Scientist: The target is a DUF7831 domain-containing protein, possibly just one domain of it.

Target sequence: MPIIHQFDITRDDLHKNRGVLYVFGDNLTNNGLGGQAKEMRGEPNAVGIPTKKRPSMEEGSFFSDADFDAVVPLMSARFDRLIRHLEKGGIVVIPAAGLGTQRAELAKRAPKINAFLTDQLIRLFDRFPARIS

Starting minibinder: MKEALLFILKEFADDINAIYILVHMIKHEKSLSPEEKDFLKDQIIKVVEKNFSEEERKKVIKRL

Backbone model:
Amino acid sequence: MPIIHQFDITRDDLHKNRGVLYVFGDNLTNNGLGGQAKEMRGEPNAVGIPTKKRPSMEEGSFFSDADFDAVVPLMSARFDRLIRHLEKGGIVVIPAAGLGTQRAELAKRAPKINAFLTDQLIRLFDRFPARIS
Amino acid sequence: MKEALLFILKEFADDINAIYILVHMIKHEKSLSPEEKDFLKDQIIKVVEKNFSEEERKKVIKRL
């Protein structure tokens, strides 16, 4: 199955599966080891989807829909990488809890950005089957 | 498996992102029995009827 919805992703998984792309919720600074980034940031096969401005939980660290125009091209580029990998027969791993659903509070804070992210996920899901790991 | 997916649904019931991930999981996961899939589909339908617009509900149901 080309898409894997995985619980409990570890850095060892990324090391053992270098040909597999692992997706995580990221911030615009590309720093910090909170949340999903703890096990994935720094690895060549980790793909960050921007869901926050900064790693902190301060109010300025979250997206709002004022950020929509800046965030859309970044998200699109990351999903284009995922789609190209899937089209070549590659495997993509997505966290079972989703992207932006936890520390980023994306649905609450930036519903328009969250809708765009959701549309990007639907494009993958409509084309590629999955399993759970 | 069923319990893990139900937990995610309860935790993220108001996030359409998580709903589509759950729909994709349920649709393709072979380790779920037909009875388990039917139960989870019913739970998803209840959540989307409660928390989302009719337009969004239709898009979700189409993919179940």

Every structure and outcome here comes from prediction, and no binding was measured. What does Y20→W + E29→I do to the binder?

Colleague: It is predicted to bind far worse. The binder's Y20, in helix 2, originally rests against the target's T118 and I122, while loop residue E29 hydrogen-bonds to the backbone of target I132. Isoleucine's side chain cannot make that bond, but the variant has no reliable placement, so the cause is unclear.

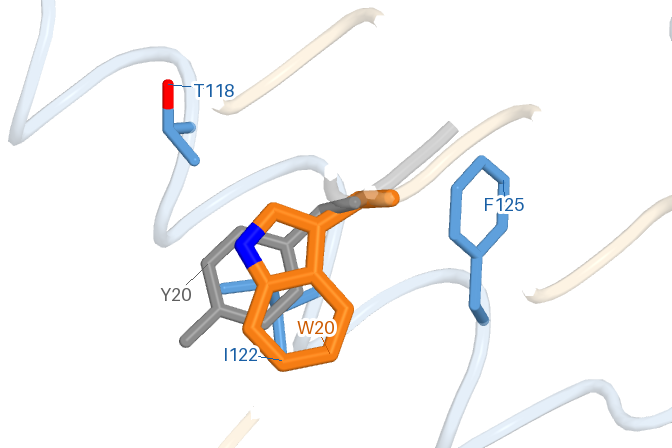
Y20→W near target T118, I122 and F125, with the old side chain gray, the new one orange and target residues blue. Dashes in these pictures mark polar contacts in a single prediction; the text counts only contacts that most of the models share.

Scientist: What about N17→L + E29→F + R63→M?

Colleague: Predicted binding is sharply reduced. In helix 2, leucine trades N17's hydrogen bond to the target's L99 backbone for contact with L117, T118 and L121. Phenylalanine touches target I132 without bonding to it, and methionine removes helix 4's salt bridge to target D126. The polar losses may outweigh the new packing.

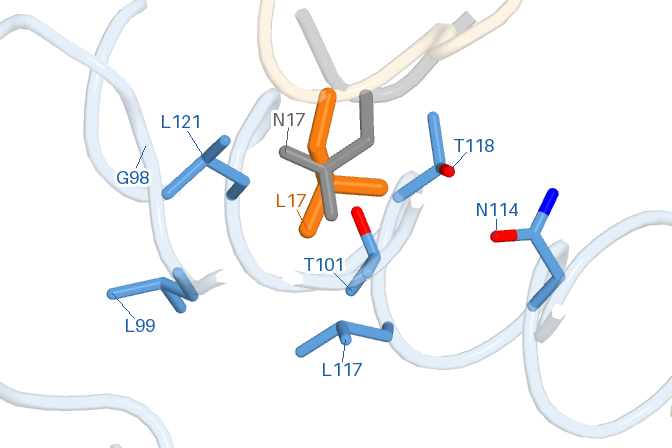
N17→L beside target L99, T101, L117, T118 and L121.

Scientist: And D15→Q + M25→F + R63→N?

Colleague: The calculation strongly disfavors it. In the template, still the starting design, loop residue D15 hydrogen-bonds to target N114, and M25 of helix 2 nestles against target H5, A96 and I132. A rigid ring might fit badly there, and asparagine lacks R63's charge, but the complex is too uncertain to tell.

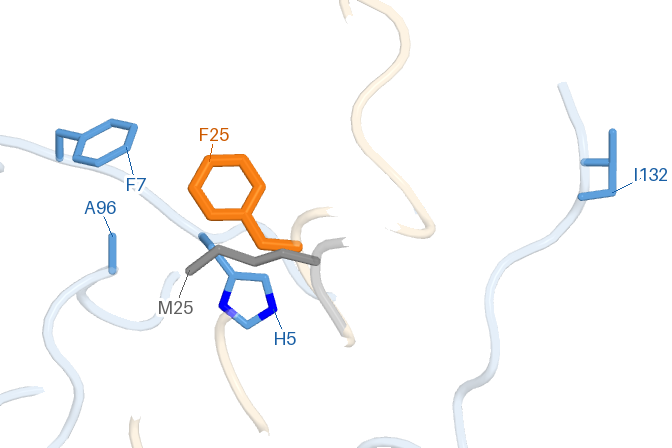
M25→F with target H5, F7, A96 and I132.

Scientist: How does I16→T + H24→Q fare, both in helix 2?

Colleague: It is a much poorer predicted binder. Threonine gains a hydrogen bond to target T118. Glutamine stays against target F125 and A130 but loses histidine's contact with I3 and its hydrogen bonds to H5 and the F128 backbone. A ring that both packs and bonds may be hard to replace.

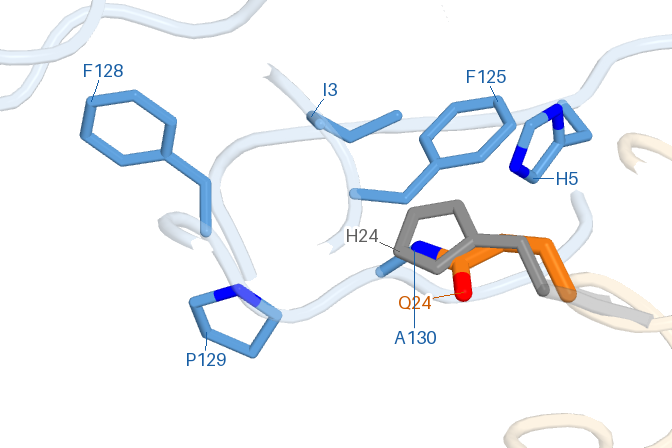
H24→Q among target I3, H5, F125, F128 and A130.

Scientist: What comes of I8→L + I16→P?

Colleague: Predicted binding is improved, and this becomes the template. In helix 1, leucine keeps isoleucine's contact with target F7 and also reaches A96 and A97. Proline only grazes the target, but often suits the start of a helix, and the neighboring N17 gains a backbone hydrogen bond to target T118. Either swap could be responsible.

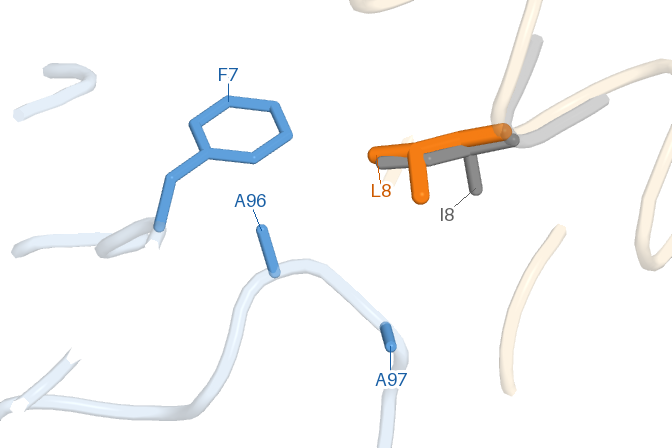
I8→L facing target F7, A96 and A97.

Scientist: What happens with L8→I + A18→V?

Colleague: That is predicted to impair binding. Valine, in helix 2, meets target T101 more fully than alanine, but isoleucine no longer reaches target A97. This fits a preference for leucine's shape, though valine could also be costly.

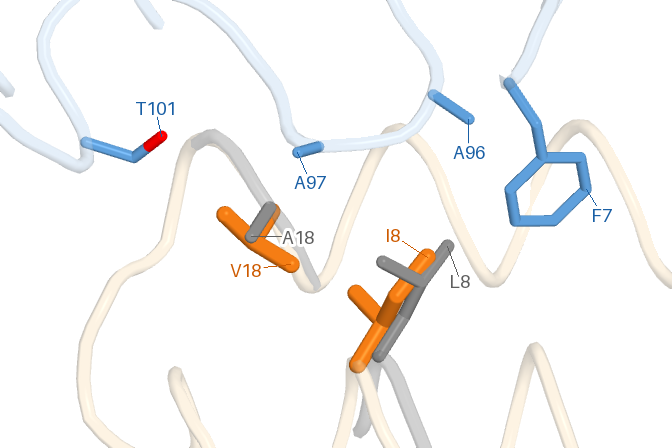
L8→I and A18→V with target F7, A96, A97 and T101.

Scientist: And L5→Y + F12→Q, in helix 1?

Colleague: The pair is disfavored by the calculation. Tyrosine only brushes target I132, which L5 sits against. Glutamine hydrogen-bonds to the target's A97 backbone but gives up the ring's contacts with T101 and Q102, which may be a poor exchange.

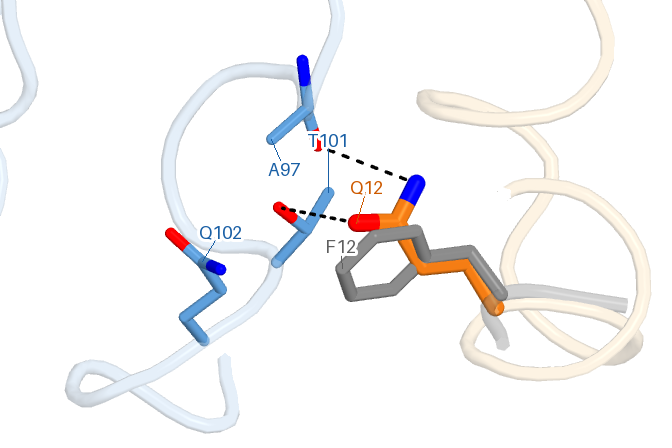
F12→Q next to target A97, T101 and Q102.

Scientist: What does D15→F + R63→K give?

Colleague: A poorer predicted binder. Lysine preserves the salt bridge to target D126. Phenylalanine leans on target T101, abandoning aspartate's contact with A107 and hydrogen bond to N114. That suggests position 15 prefers a polar group, though the swaps are not separated.

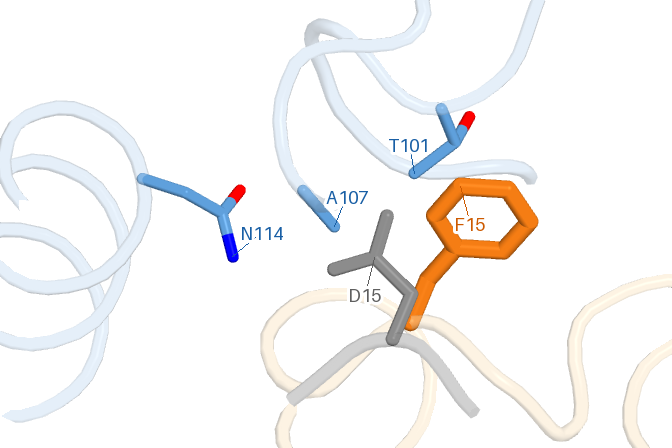
D15→F near target T101, A107 and N114.

Scientist: How about N17→Q + Y20→F?

Colleague: Predicted binding is essentially unchanged, so the template stays. Glutamine keeps the bond to the target's L99 backbone, adds one to N114 and reaches L117 and L121. Phenylalanine holds target T118 and I122 without the hydroxyl. Elsewhere, binder H24 loses its bond to target F128, so gains and losses may cancel.

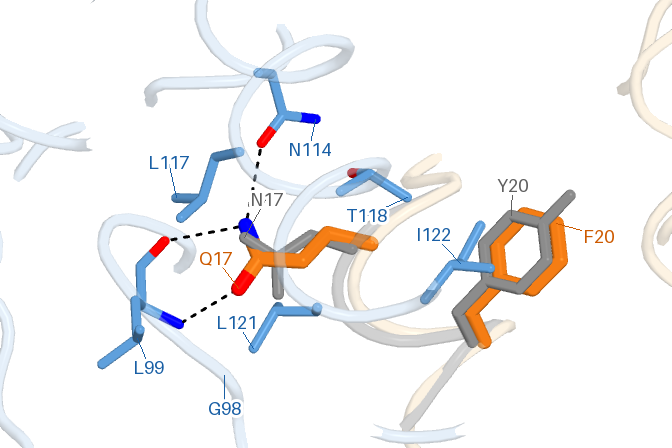
N17→Q and Y20→F with target L99, N114, L117, T118, L121 and I122.

Scientist: And F12→L + E29→K?

Colleague: The variant is predicted to bind much worse. Leucine retains target T101 but loses A97 and Q102. Lysine leaves target I132 and just skims H5, while binder M1 and L5 also lose I132. The smaller side chain and the charge reversal could both contribute.

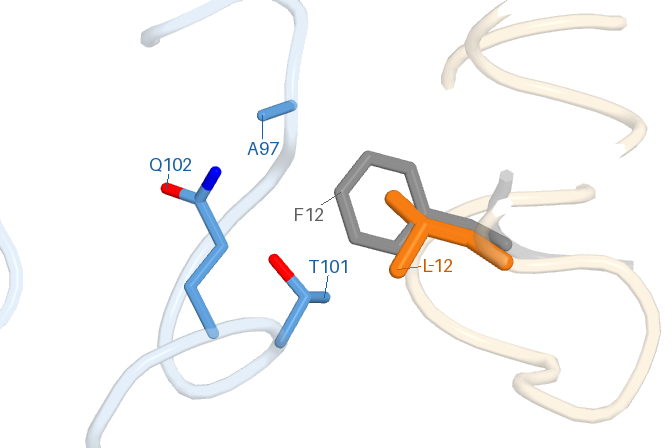
F12→L beside target A97, T101 and Q102.

Scientist: What follows from L8→R + P16→F?

Colleague: A large reduction in predicted binding. Phenylalanine gains contact with target T118, but arginine keeps only F7, losing A96 and A97. A charge probably suits that nonpolar patch poorly, and losing proline may matter too.

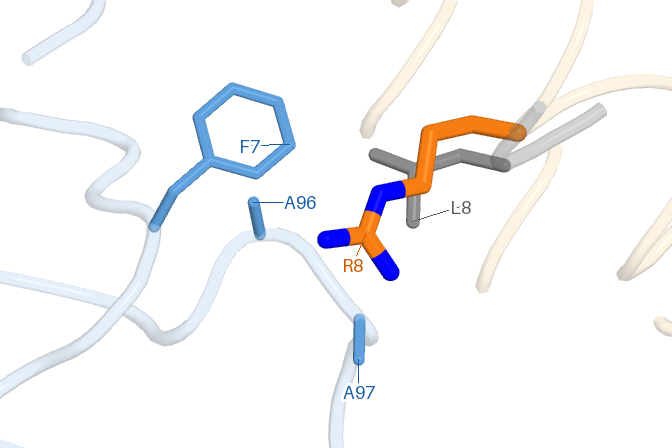
L8→R with target F7, A96 and A97.

Scientist: What about L8→Y + M25→N + E29→F?

Colleague: It is heavily disfavored by the calculation. L8 and M25 both cover target A96 in the template, and the swaps make one bulkier and the other short and polar, while removing E29's carboxylate. No dependable binding arrangement emerges, so contacts cannot settle the cause.

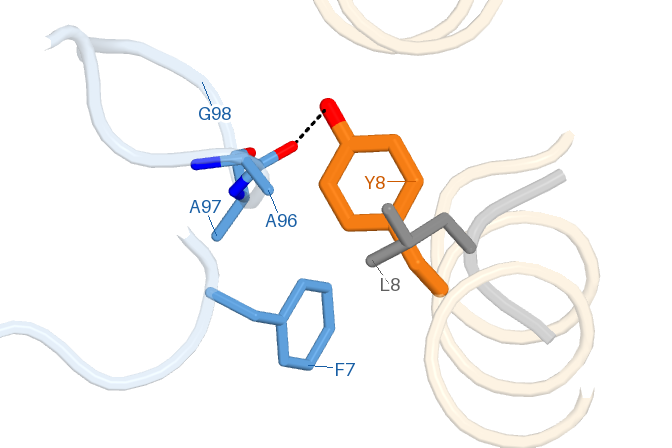
L8→Y near target F7, A96, A97 and G98.

Scientist: And N17→I + A18→T?

Colleague: This is a better predicted binder and the new template. Isoleucine gives up asparagine's hydrogen bonds but lies against target T101, L117, T118 and L121, a largely nonpolar surface. Threonine makes only glancing contact. Nearby, binder E11 and D14 gain hydrogen bonds to target Q102, and D15 switches its bond from N114 to T101. Both the packing and the rearrangement may help. Leucine made similar contacts at 17, so that earlier drop may have come from its companion swaps.

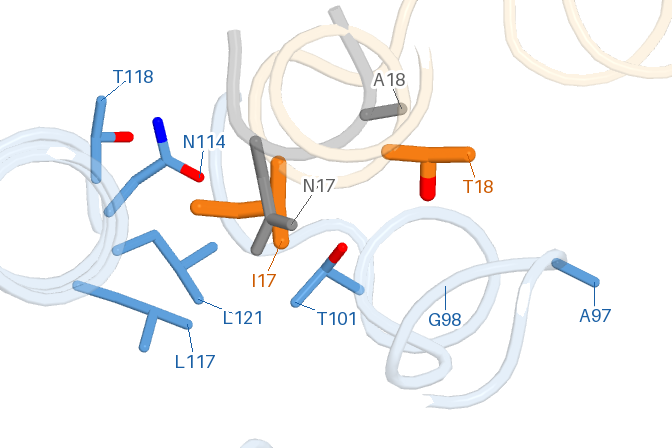
N17→I and A18→T with target A97, T101, L117, T118 and L121.

Scientist: How does L22→I + H28→S + F52→H do?

Colleague: It is predicted to impair binding severely. At the end of helix 2, serine hydrogen-bonds to the target's A130 backbone but loses histidine's contact with P129. Positions 22 and 52 have no consistent target contact before or after. The contacts hardly explain so large a drop, and the binder's own fold may be affected.

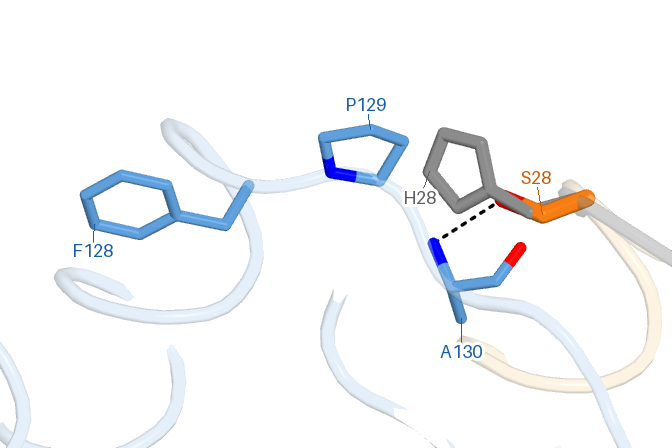
H28→S beside target F128, P129 and A130.

Scientist: What of A4→K + F12→Y + Y20→I?

Colleague: The calculation favors it, and all three swaps join the template. In helix 1, lysine keeps alanine's contact with target F7, and tyrosine keeps the ring against A97 and Q102. Isoleucine holds target I122 and exchanges T118 for L121, which binder I21 now touches too. A closer nonpolar fit is plausible, but no swap is tested alone.

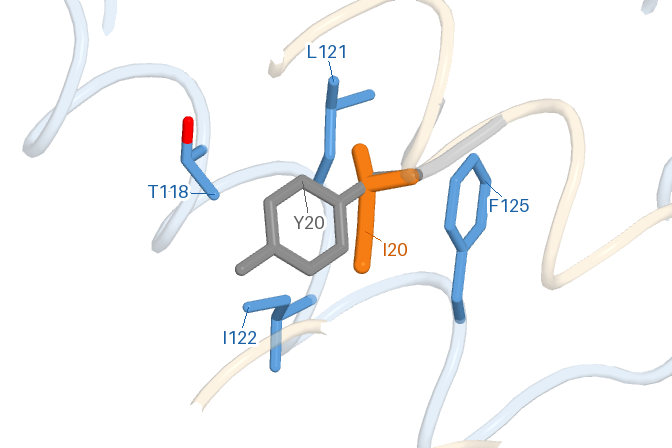
Y20→I with target T118, L121, I122 and F125.

Scientist: And H24→M + E29→F?

Colleague: Predicted binding is greatly reduced. Methionine retains only target F125, losing I3, A130 and histidine's hydrogen bonds. Phenylalanine finds no lasting partner, and binder M1 and L5 lose target I132 as well. That end of the interface appears to loosen.

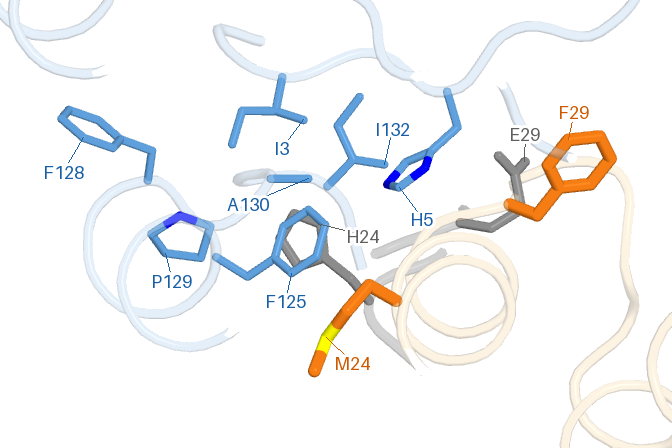
H24→M and E29→F near target I3, H5, F125, F128, A130 and I132.

Scientist: Which design is best overall?

Colleague: The one carrying A4→K + I8→L + F12→Y + I16→P + N17→I + A18→T + Y20→I. It is predicted to bind far better than the start, with a confidently modelled interface.

Final sequence: MKEKLLFLLKEYADDPITIIILVHMIKHEKSLSPEEKDFLKDQIIKVVEKNFSEEERKKVIKRL

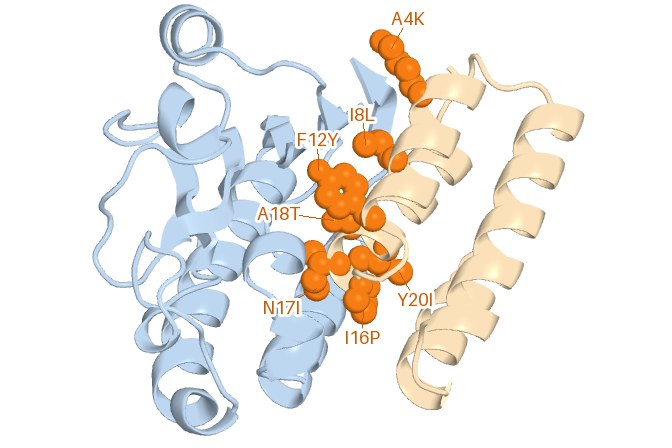
The final complex, with the target pale blue, the binder pale orange and side chains that differ from the start as orange spheres.

Scientist: So what does this target want from a binder?

Colleague: The predictions favor a nonpolar center with polar anchors around it. Helix 1 offers leucine at 8 to target F7, A96 and A97, and an aromatic ring at 12 to A97 and Q102. Helix 2 starts with proline, lays isoleucines 17, 20 and 21 around target L121, and sets M25 against H5, A96 and I132.

The favored anchors are D14 and D15 bonding to target Q102 and T101, H24 to H5 and the F128 backbone, and E29 to the I132 backbone. H28 covers target P129 and A130, while K59 and R63 form salt bridges with target D119 and D126.

The predictions argue against replacing H24 or E29, putting a charge or large ring at 8, removing the ring at 12, or trading packing for an isolated hydrogen bond. Since every round combines swaps, each of these preferences remains an inference.